Student: How does an antibody grip a site where greasy methionines and a tryptophan lie beside a loop carrying aspartate and exposed backbone?

Tutor: It must cover the greasy parts while giving the polar groups partners to replace water. Our target is the gamma-glutamylcyclotransferase AIG2-like domain-containing protein from Pseudanabaena sp. FACHB-2040. Nothing here has been made or tested; structures and outcomes alike are computed.

Student: The target sequence is: MFQSTDSGAQPPTVFAELSPHREKAHIVVYGSLIACDRIIKNLYILHFAEPNDWTDPLPTGRPNEWMRMLTKHLLIE

The starting antibody Fv is: VH: QVQLVESGGGVVQPGRSLRLSCAASGFTFEDYLMHWVRQAPGKGLEWVAVISDPVGVIYYTDSVKGRFTISRDNSKNTLYLQMNTLRAEDTAVYYCARGLPRGRGGFSQSMGVWGKGTTVTVSS VL: DIQMTQSPSSLSASVGDRVTITCRASQSVYNLLNWYQQKPGKAPKLLIYAASKLQSGVPSRFSGSGSGTDFTLTISSLQPEDFATYYCQQNASTTRTFGGGTKVEIK

Backbone model:
């Protein structure tokens, strides 16, 4: 969060000092077991993520529908 | 080093409530799918509930739906099971369990780490 | 719910015997099948996951096979520490279910 202060004052900095930090992003594939596997393999071929970095298939409760999730750790600067 | 410790078991009358806790240590708690599994005296294992924060998964076995609530507090590395409207058939040892790790940040549904259990007895 | 039927419910065997336990699912669970061992007064221990993959630290005399609806846990040469109850468990539905268990006893 950024905010301004009047010039000539000795206040706290209007902006918090931005420091590098890590955040998570989650990518979820929904589909059949075969479809999820196909996407994960294609993303591996494209050098996006290792297959083992995805969760095992998780049932969604809908017929023939599964989800697999990848957690990406991102350095935000 | 990886450890799960259940607590909150006891003897209660039917219709009453009980809250179980599972304190986790030795791993990044928020990254894992967590389960509750119970075992009635002399009986087999019965899966109760599962929670995963990242994918928003919460599922229950049918016999506890509407009565039990699974939750977690990642800042305290603790899993909970709120058990309302307890019945005699809820009498069991309750285990918490953690999924297996996968690669970088993934998890499995397979229950690779278990606590020692906490005993709940529902009797008049 | 997917019903999991284990056979036999109990068996008696001697040290050195080959032991086979079966698990049948009421509908396909693909390879999303685990095997657990439990000794009296202790928490369960994961032996096999994904139908056939051996968990770290589990002796190689344990093996799992099968896919779809029919699964087998085999102990190639039973040891004294293997007398326990064994459970299969499926991860293919939102309501995970265990089999009824197979108690392996000393003959």

Tutor: Numbering runs sequentially along each chain. H: and L: mark the antibody's heavy and light chains, and unprefixed residues are the target's.

Student: Is isoleucine in place of H:Val55 likely to make the binder stickier?

Tutor: Yes, likely stickier. This CDR-H2 position rests against Met67 and Met69 before and after, and the extra carbon probably fills that greasy patch better. This becomes the current lead.

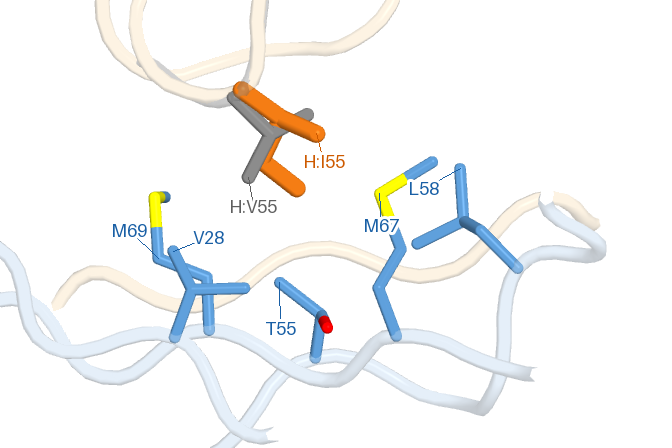
Isoleucine in place of H:Val55 near Val28, Met67 and Met69, with the old side chain gray, the new one orange and target residues blue. In every panel, a dashed line is a polar contact in that particular model; the text follows the consensus of the predictions, so the two can differ.

Student: True or false: glutamine in place of L:Leu32, with glycine in place of L:Ala92, weakens binding.

Tutor: True, it is predicted to be much weaker. Glutamine still meets Trp66, but a polar amide may cover that ring poorly. L:92 stays peripheral, while H:Gln109 loses Asp56 and L:Thr94 loses Pro59. Either swap could be responsible.

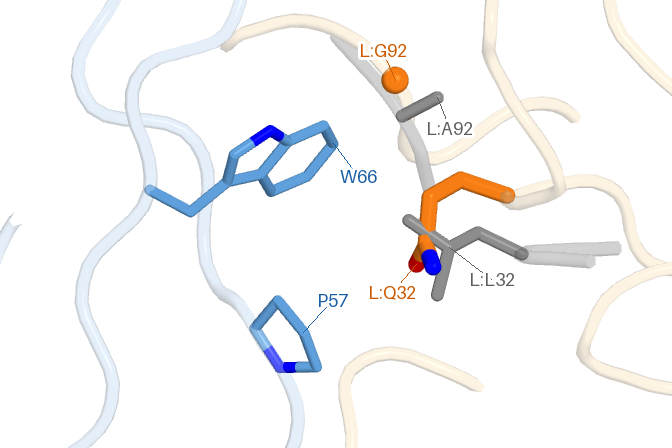
Glutamine in place of L:Leu32 and glycine in place of L:Ala92, with Pro57 and Trp66.

Student: What happens with leucine in place of H:Arg104 and lysine in place of H:Gln109?

Tutor: Predicted binding gets far weaker, and no reliable bound structure emerges. In the current lead, these CDR-H3 residues hydrogen-bond to Asp53, Asp56 and the Pro57 backbone. Lysine may fit that network less well than glutamine.

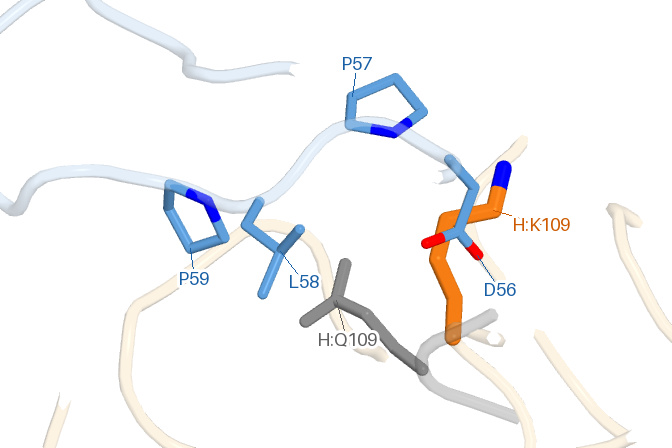
Lysine in place of H:Gln109, laid onto the earlier pose, with Asp56, Pro57 and Leu58.

Student: Assume tyrosine in place of L:Leu32 and phenylalanine in place of L:Ser93. Is binding predicted to drop?

Tutor: Yes, steeply, and the placement becomes uncertain. Leucine lies against Trp66 and serine just grazes Pro59, so the added rings may crowd this edge.

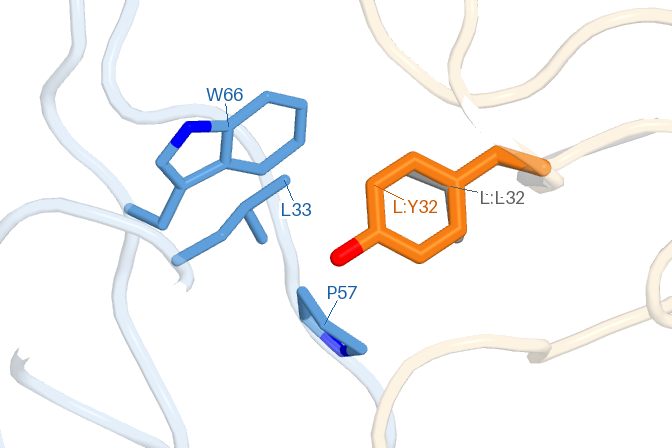
Tyrosine in place of L:Leu32, laid onto the earlier pose, with Leu33, Pro57 and Trp66.

Student: Can I order asparagine in place of H:Gly103 and methionine in place of L:Leu32 without losing binding?

Tutor: No, binding likely drops sharply, with no dependable docking. Methionine keeps the greasy character that Trp66 meets. The glycine, though, bonds backbone to backbone with Asn52, where a side chain might not fit.

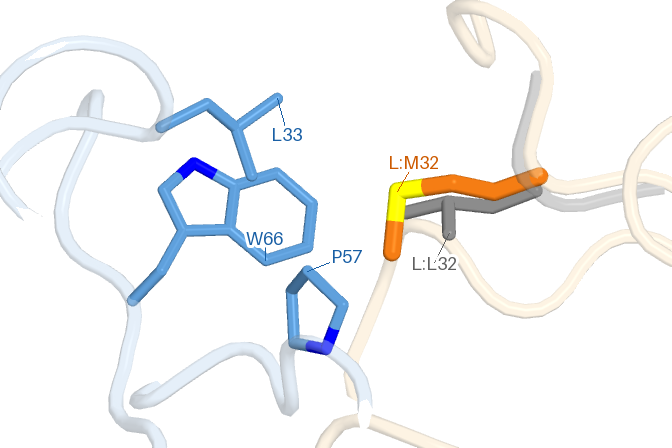
Methionine in place of L:Leu32, laid onto the earlier pose, with Leu33, Pro57 and Trp66.

Student: Is the variant with leucine in place of H:Pro54 and lysine in place of H:Ser108 predicted to be better?

Tutor: No, predicted far worse. Leucine keeps proline's contact with His26 but loses Met69. Lysine turns serine's hydrogen bond with Asp56 into a salt bridge, yet H:Arg102 lets go of Asn52 and Trp54. A new charge pair need not repay a disturbed network.

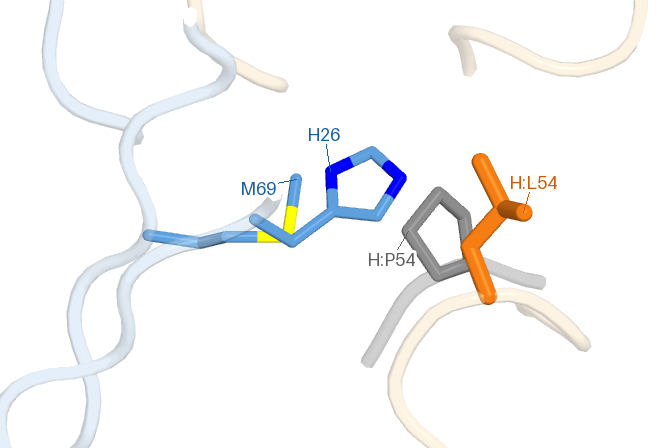
Leucine in place of H:Pro54, with His26 and Met69.

Student: Are tryptophan in place of H:Ser110 and serine in place of L:Asn91 likely to make it stickier?

Tutor: No, likely much less sticky. Both positions start on the fringe, and L:91 stays there. Tryptophan gains a hydrogen bond to Asp56, but H:Gln109 loses its hold on that residue, perhaps displaced by the ring.

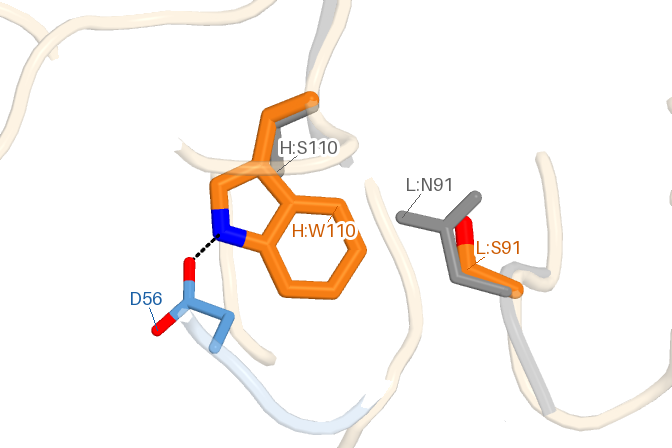
Tryptophan in place of H:Ser110 and serine in place of L:Asn91, with Asp56 and the old binder laid onto the new pose.

Student: True or false: glutamate in place of H:Tyr59, with threonine in place of H:Ser108, weakens binding.

Tutor: True, greatly so in the prediction, which leaves the binding geometry unresolved. The tyrosine hydrogen-bonds to the Pro59 backbone and the serine to Asp56. Glutamate brings negative charge toward an acidic loop, and threonine's branch may crowd it.

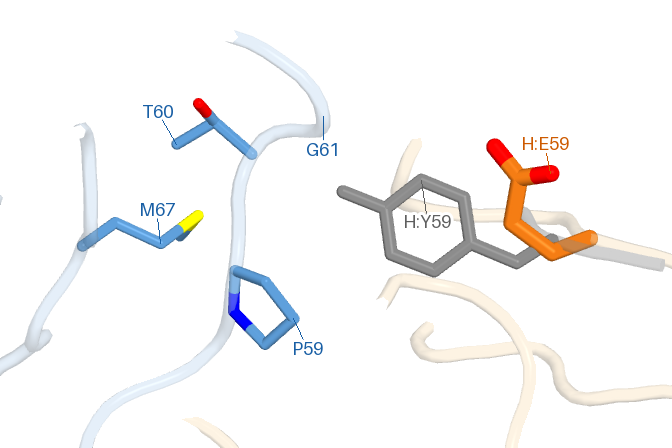
Glutamate in place of H:Tyr59, with Pro59, Thr60, Gly61 and Met67.

Student: What happens with leucine in place of H:Arg102 and tyrosine in place of L:Ala92?

Tutor: Modelled binding gets much weaker, without a trustworthy complex. Arginine hydrogen-bonds to Asn52 and the Trp54 backbone, which leucine's side chain cannot do. That probably outweighs escaping Arg68's like charge, though tyrosine could also crowd Pro59 and Trp66.

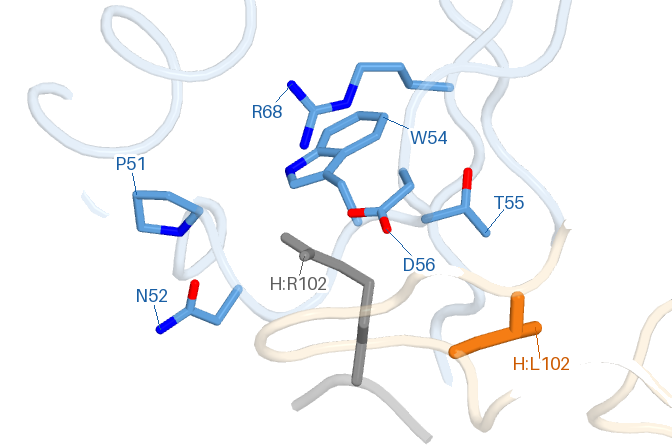
Leucine in place of H:Arg102, with Asn52, Trp54, Asp56 and Arg68.

Student: Assume isoleucine in place of H:Val57 and glutamate in place of H:Gly106. Is binding predicted to drop?

Tutor: Yes, heavily, and the antibody finds no clear position. Valine touches Met67, and isoleucine is a modest change. Glutamate arrives beside Asp53, so repulsion is plausible.

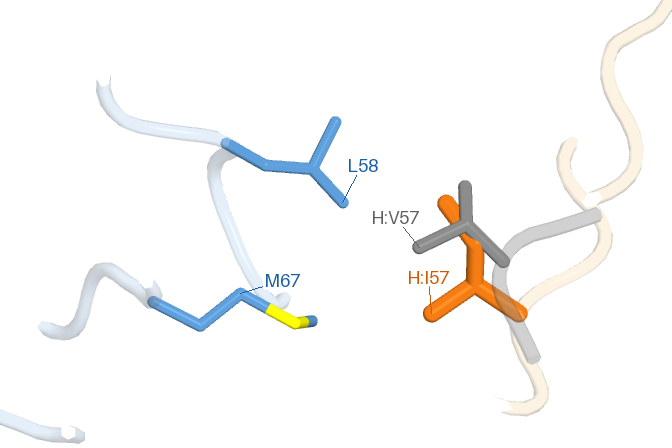
Isoleucine in place of H:Val57, with Leu58 and Met67.

Student: Can I order asparagine in place of H:Tyr59 without losing binding?

Tutor: No, binding likely drops. The shorter side chain gives up the bond to the Pro59 backbone and makes no lasting contact. H:Arg102 gains a salt bridge with Asp56, but H:Gln109 loses its grip there.

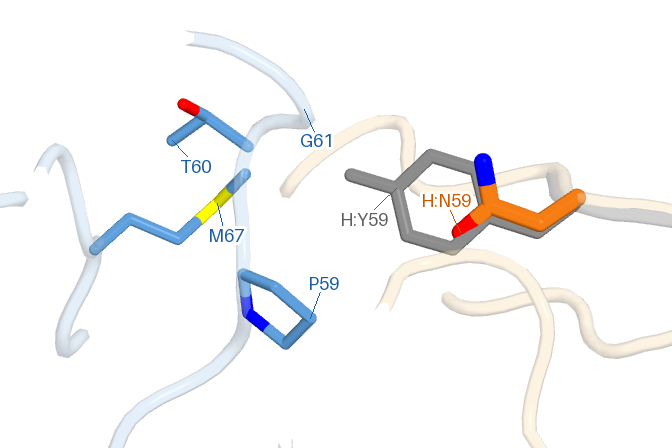
Asparagine in place of H:Tyr59, with Pro59, Thr60, Gly61 and Met67.

Student: Is phenylalanine in place of H:Tyr59, with glutamate in place of L:Leu32, predicted to be better?

Tutor: No, predicted far worse, with no credible bound arrangement. Phenylalanine lacks the hydroxyl that reaches Pro59, and glutamate puts a charge against Trp66, where burial is probably costly.

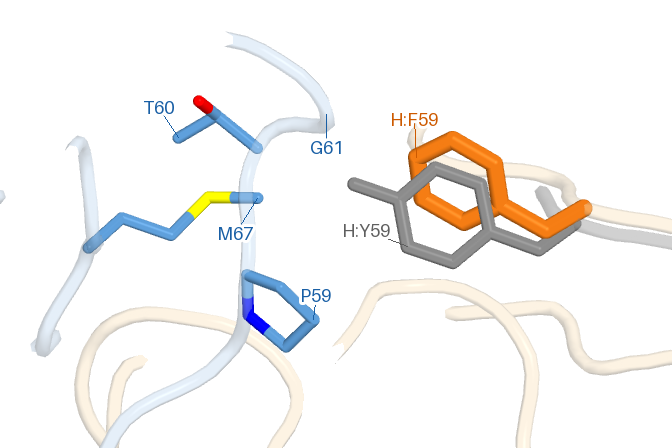
Phenylalanine in place of H:Tyr59, laid onto the earlier pose, with Pro59, Thr60 and Met67.

Student: Are threonine in place of H:Val57 and serine in place of H:Gly103 likely to make it stickier?

Tutor: No, likely far less sticky, and the fit is undetermined. Threonine brings a hydroxyl to greasy Met67, while serine may hinder glycine's close approach to Asn52.

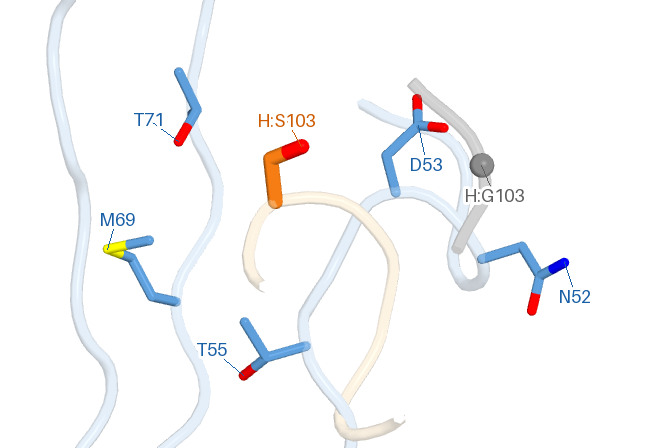
Serine in place of H:Gly103, laid onto the earlier pose, with Asn52, Asp53 and Thr55.

Student: True or false: aspartate in place of H:Glu30, with isoleucine in place of H:Tyr59, weakens binding.

Tutor: True, it is predicted to be far weaker, with no settled orientation. Aspartate may be too short for glutamate's salt bridge from CDR-H1 to Lys24, and isoleucine cannot supply tyrosine's bond to Pro59.

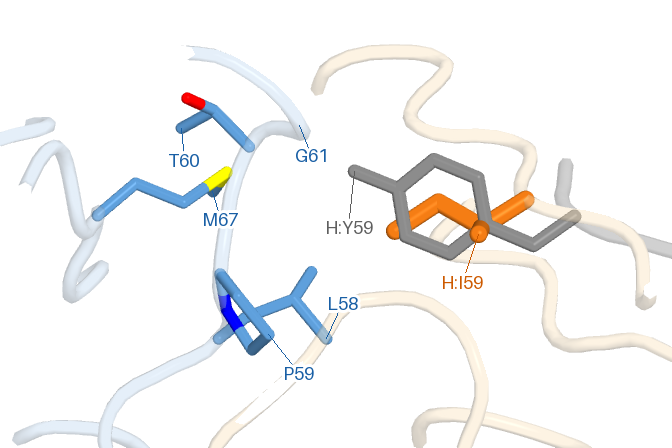
Isoleucine in place of H:Tyr59, with Leu58, Pro59 and Met67.

Student: What happens with methionine in place of H:Ser52 and serine in place of H:Gly105?

Tutor: Predicted binding improves. Methionine reaches Leu58 from a previously idle position. Where glycine only brushes Thr71, serine hydrogen-bonds to the backbones of Asp53 and Thr71. H:Phe107 also gains Met69. Either swap may be helping, and both enter the current lead.

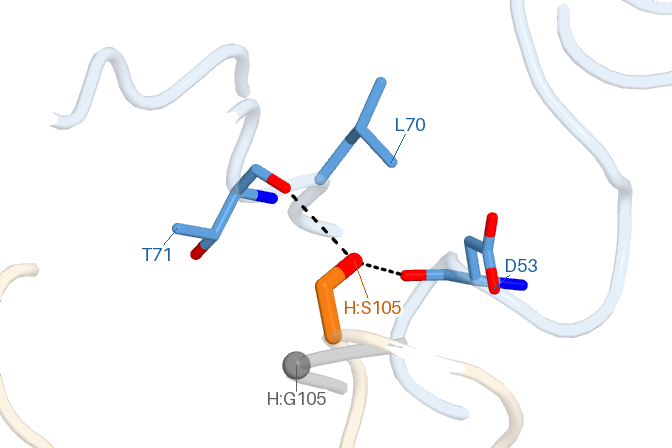
Serine in place of H:Gly105, with Asp53, Leu70 and Thr71.

Student: Assume valine in place of H:Ile55 and asparagine in place of H:Tyr59. Is binding predicted to drop?

Tutor: No, it's predicted to rise, and both are carried forward. Valine keeps Met67 but loses Val28 and Met69, asparagine gives up the Pro59 bond, and L:Arg96 now touches Pro59. The contacts don't readily explain the gain. Each residue fared worse earlier, so perhaps nearby H:Met52 changes what fits.

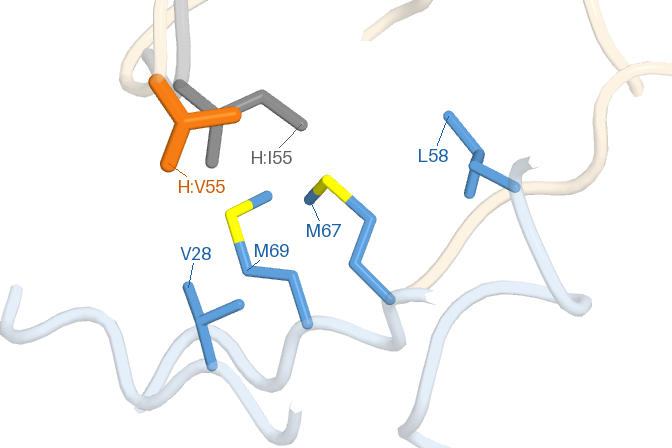
Valine in place of H:Ile55, with Val28, Met67 and Met69.

Student: Can I order lysine in place of H:Gly103 and methionine in place of L:Ala92 without losing binding?

Tutor: No, binding likely falls a long way, and the modelled complex is unreliable. Both add bulk, one at the backbone contact with Asn52 and the other near Pro59 and Trp66.

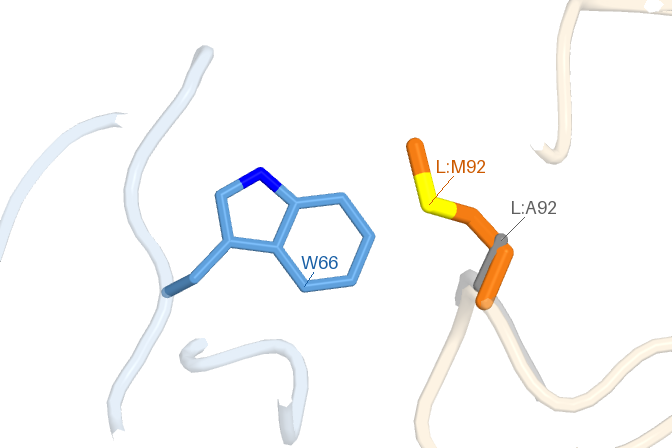
Methionine in place of L:Ala92, laid onto the earlier pose, with Trp66.

Student: Is isoleucine in place of H:Val55, with leucine in place of H:Gly106, predicted to be better?

Tutor: No, predicted far worse. Isoleucine regains Met69, but leucine finds no steady partner where glycine skims Asp53 and Trp54. Its CDR-H3 neighbours lose hydrogen bonds to Trp54, Asp56 and Thr71, suggesting that leucine distorts the loop.

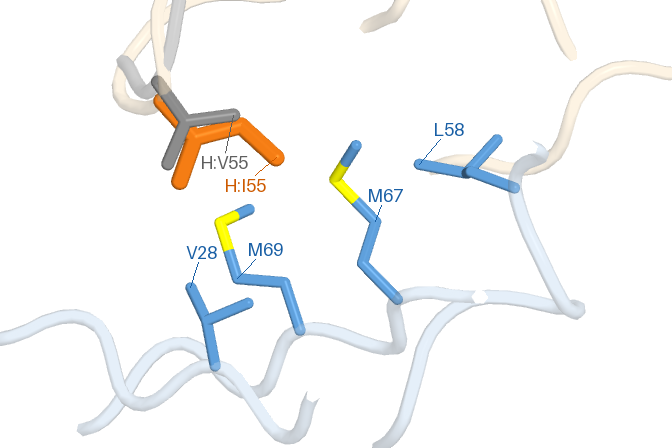
Isoleucine in place of H:Val55, with Val28, Met67 and Met69.

Student: Which design comes out best?

Tutor: The one differing from the start by H:Met52, H:Asn59 and H:Ser105. It is predicted to bind far better, with a confidently modelled interface. Its sequence is: VH: QVQLVESGGGVVQPGRSLRLSCAASGFTFEDYLMHWVRQAPGKGLEWVAVIMDPVGVINYTDSVKGRFTISRDNSKNTLYLQMNTLRAEDTAVYYCARGLPRGRSGFSQSMGVWGKGTTVTVSS VL: DIQMTQSPSSLSASVGDRVTITCRASQSVYNLLNWYQQKPGKAPKLLIYAASKLQSGVPSRFSGSGSGTDFTLTISSLQPEDFATYYCQQNASTTRTFGGGTKVEIK

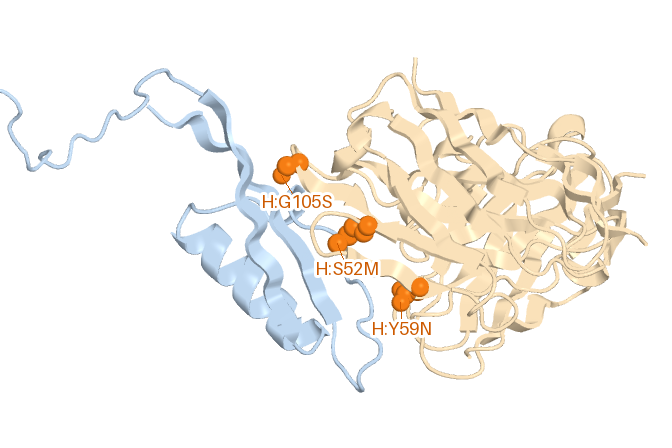
The final complex, with the target pale blue, the binder pale orange and side chains that differ from the start as orange spheres.

Student: So what does this target want?

Tutor: The predictions favor a CDR-H3 that hydrogen-bonds along Asn52 to Pro57, using H:Arg102, H:Gln109 and the backbones of H:Gly103, H:Arg104 and H:Phe107, with small polar H:Ser105 reaching Thr71. They favor nonpolar H:Met52, H:Pro54, H:Val55 and H:Val57 over Leu58, Met67 and Met69, L:Tyr30 and L:Leu32 against Trp66, and acidic H:Glu30 and H:Asp31 beside Lys24. The preferences at H:55 and H:59 appear to depend on their surroundings.

They disfavor side chains at H:103 and H:106, bulk at H:108, H:110 or L:92, and replacing L:Leu32. Those warnings all come from paired swaps, so blame for any single position remains an inference.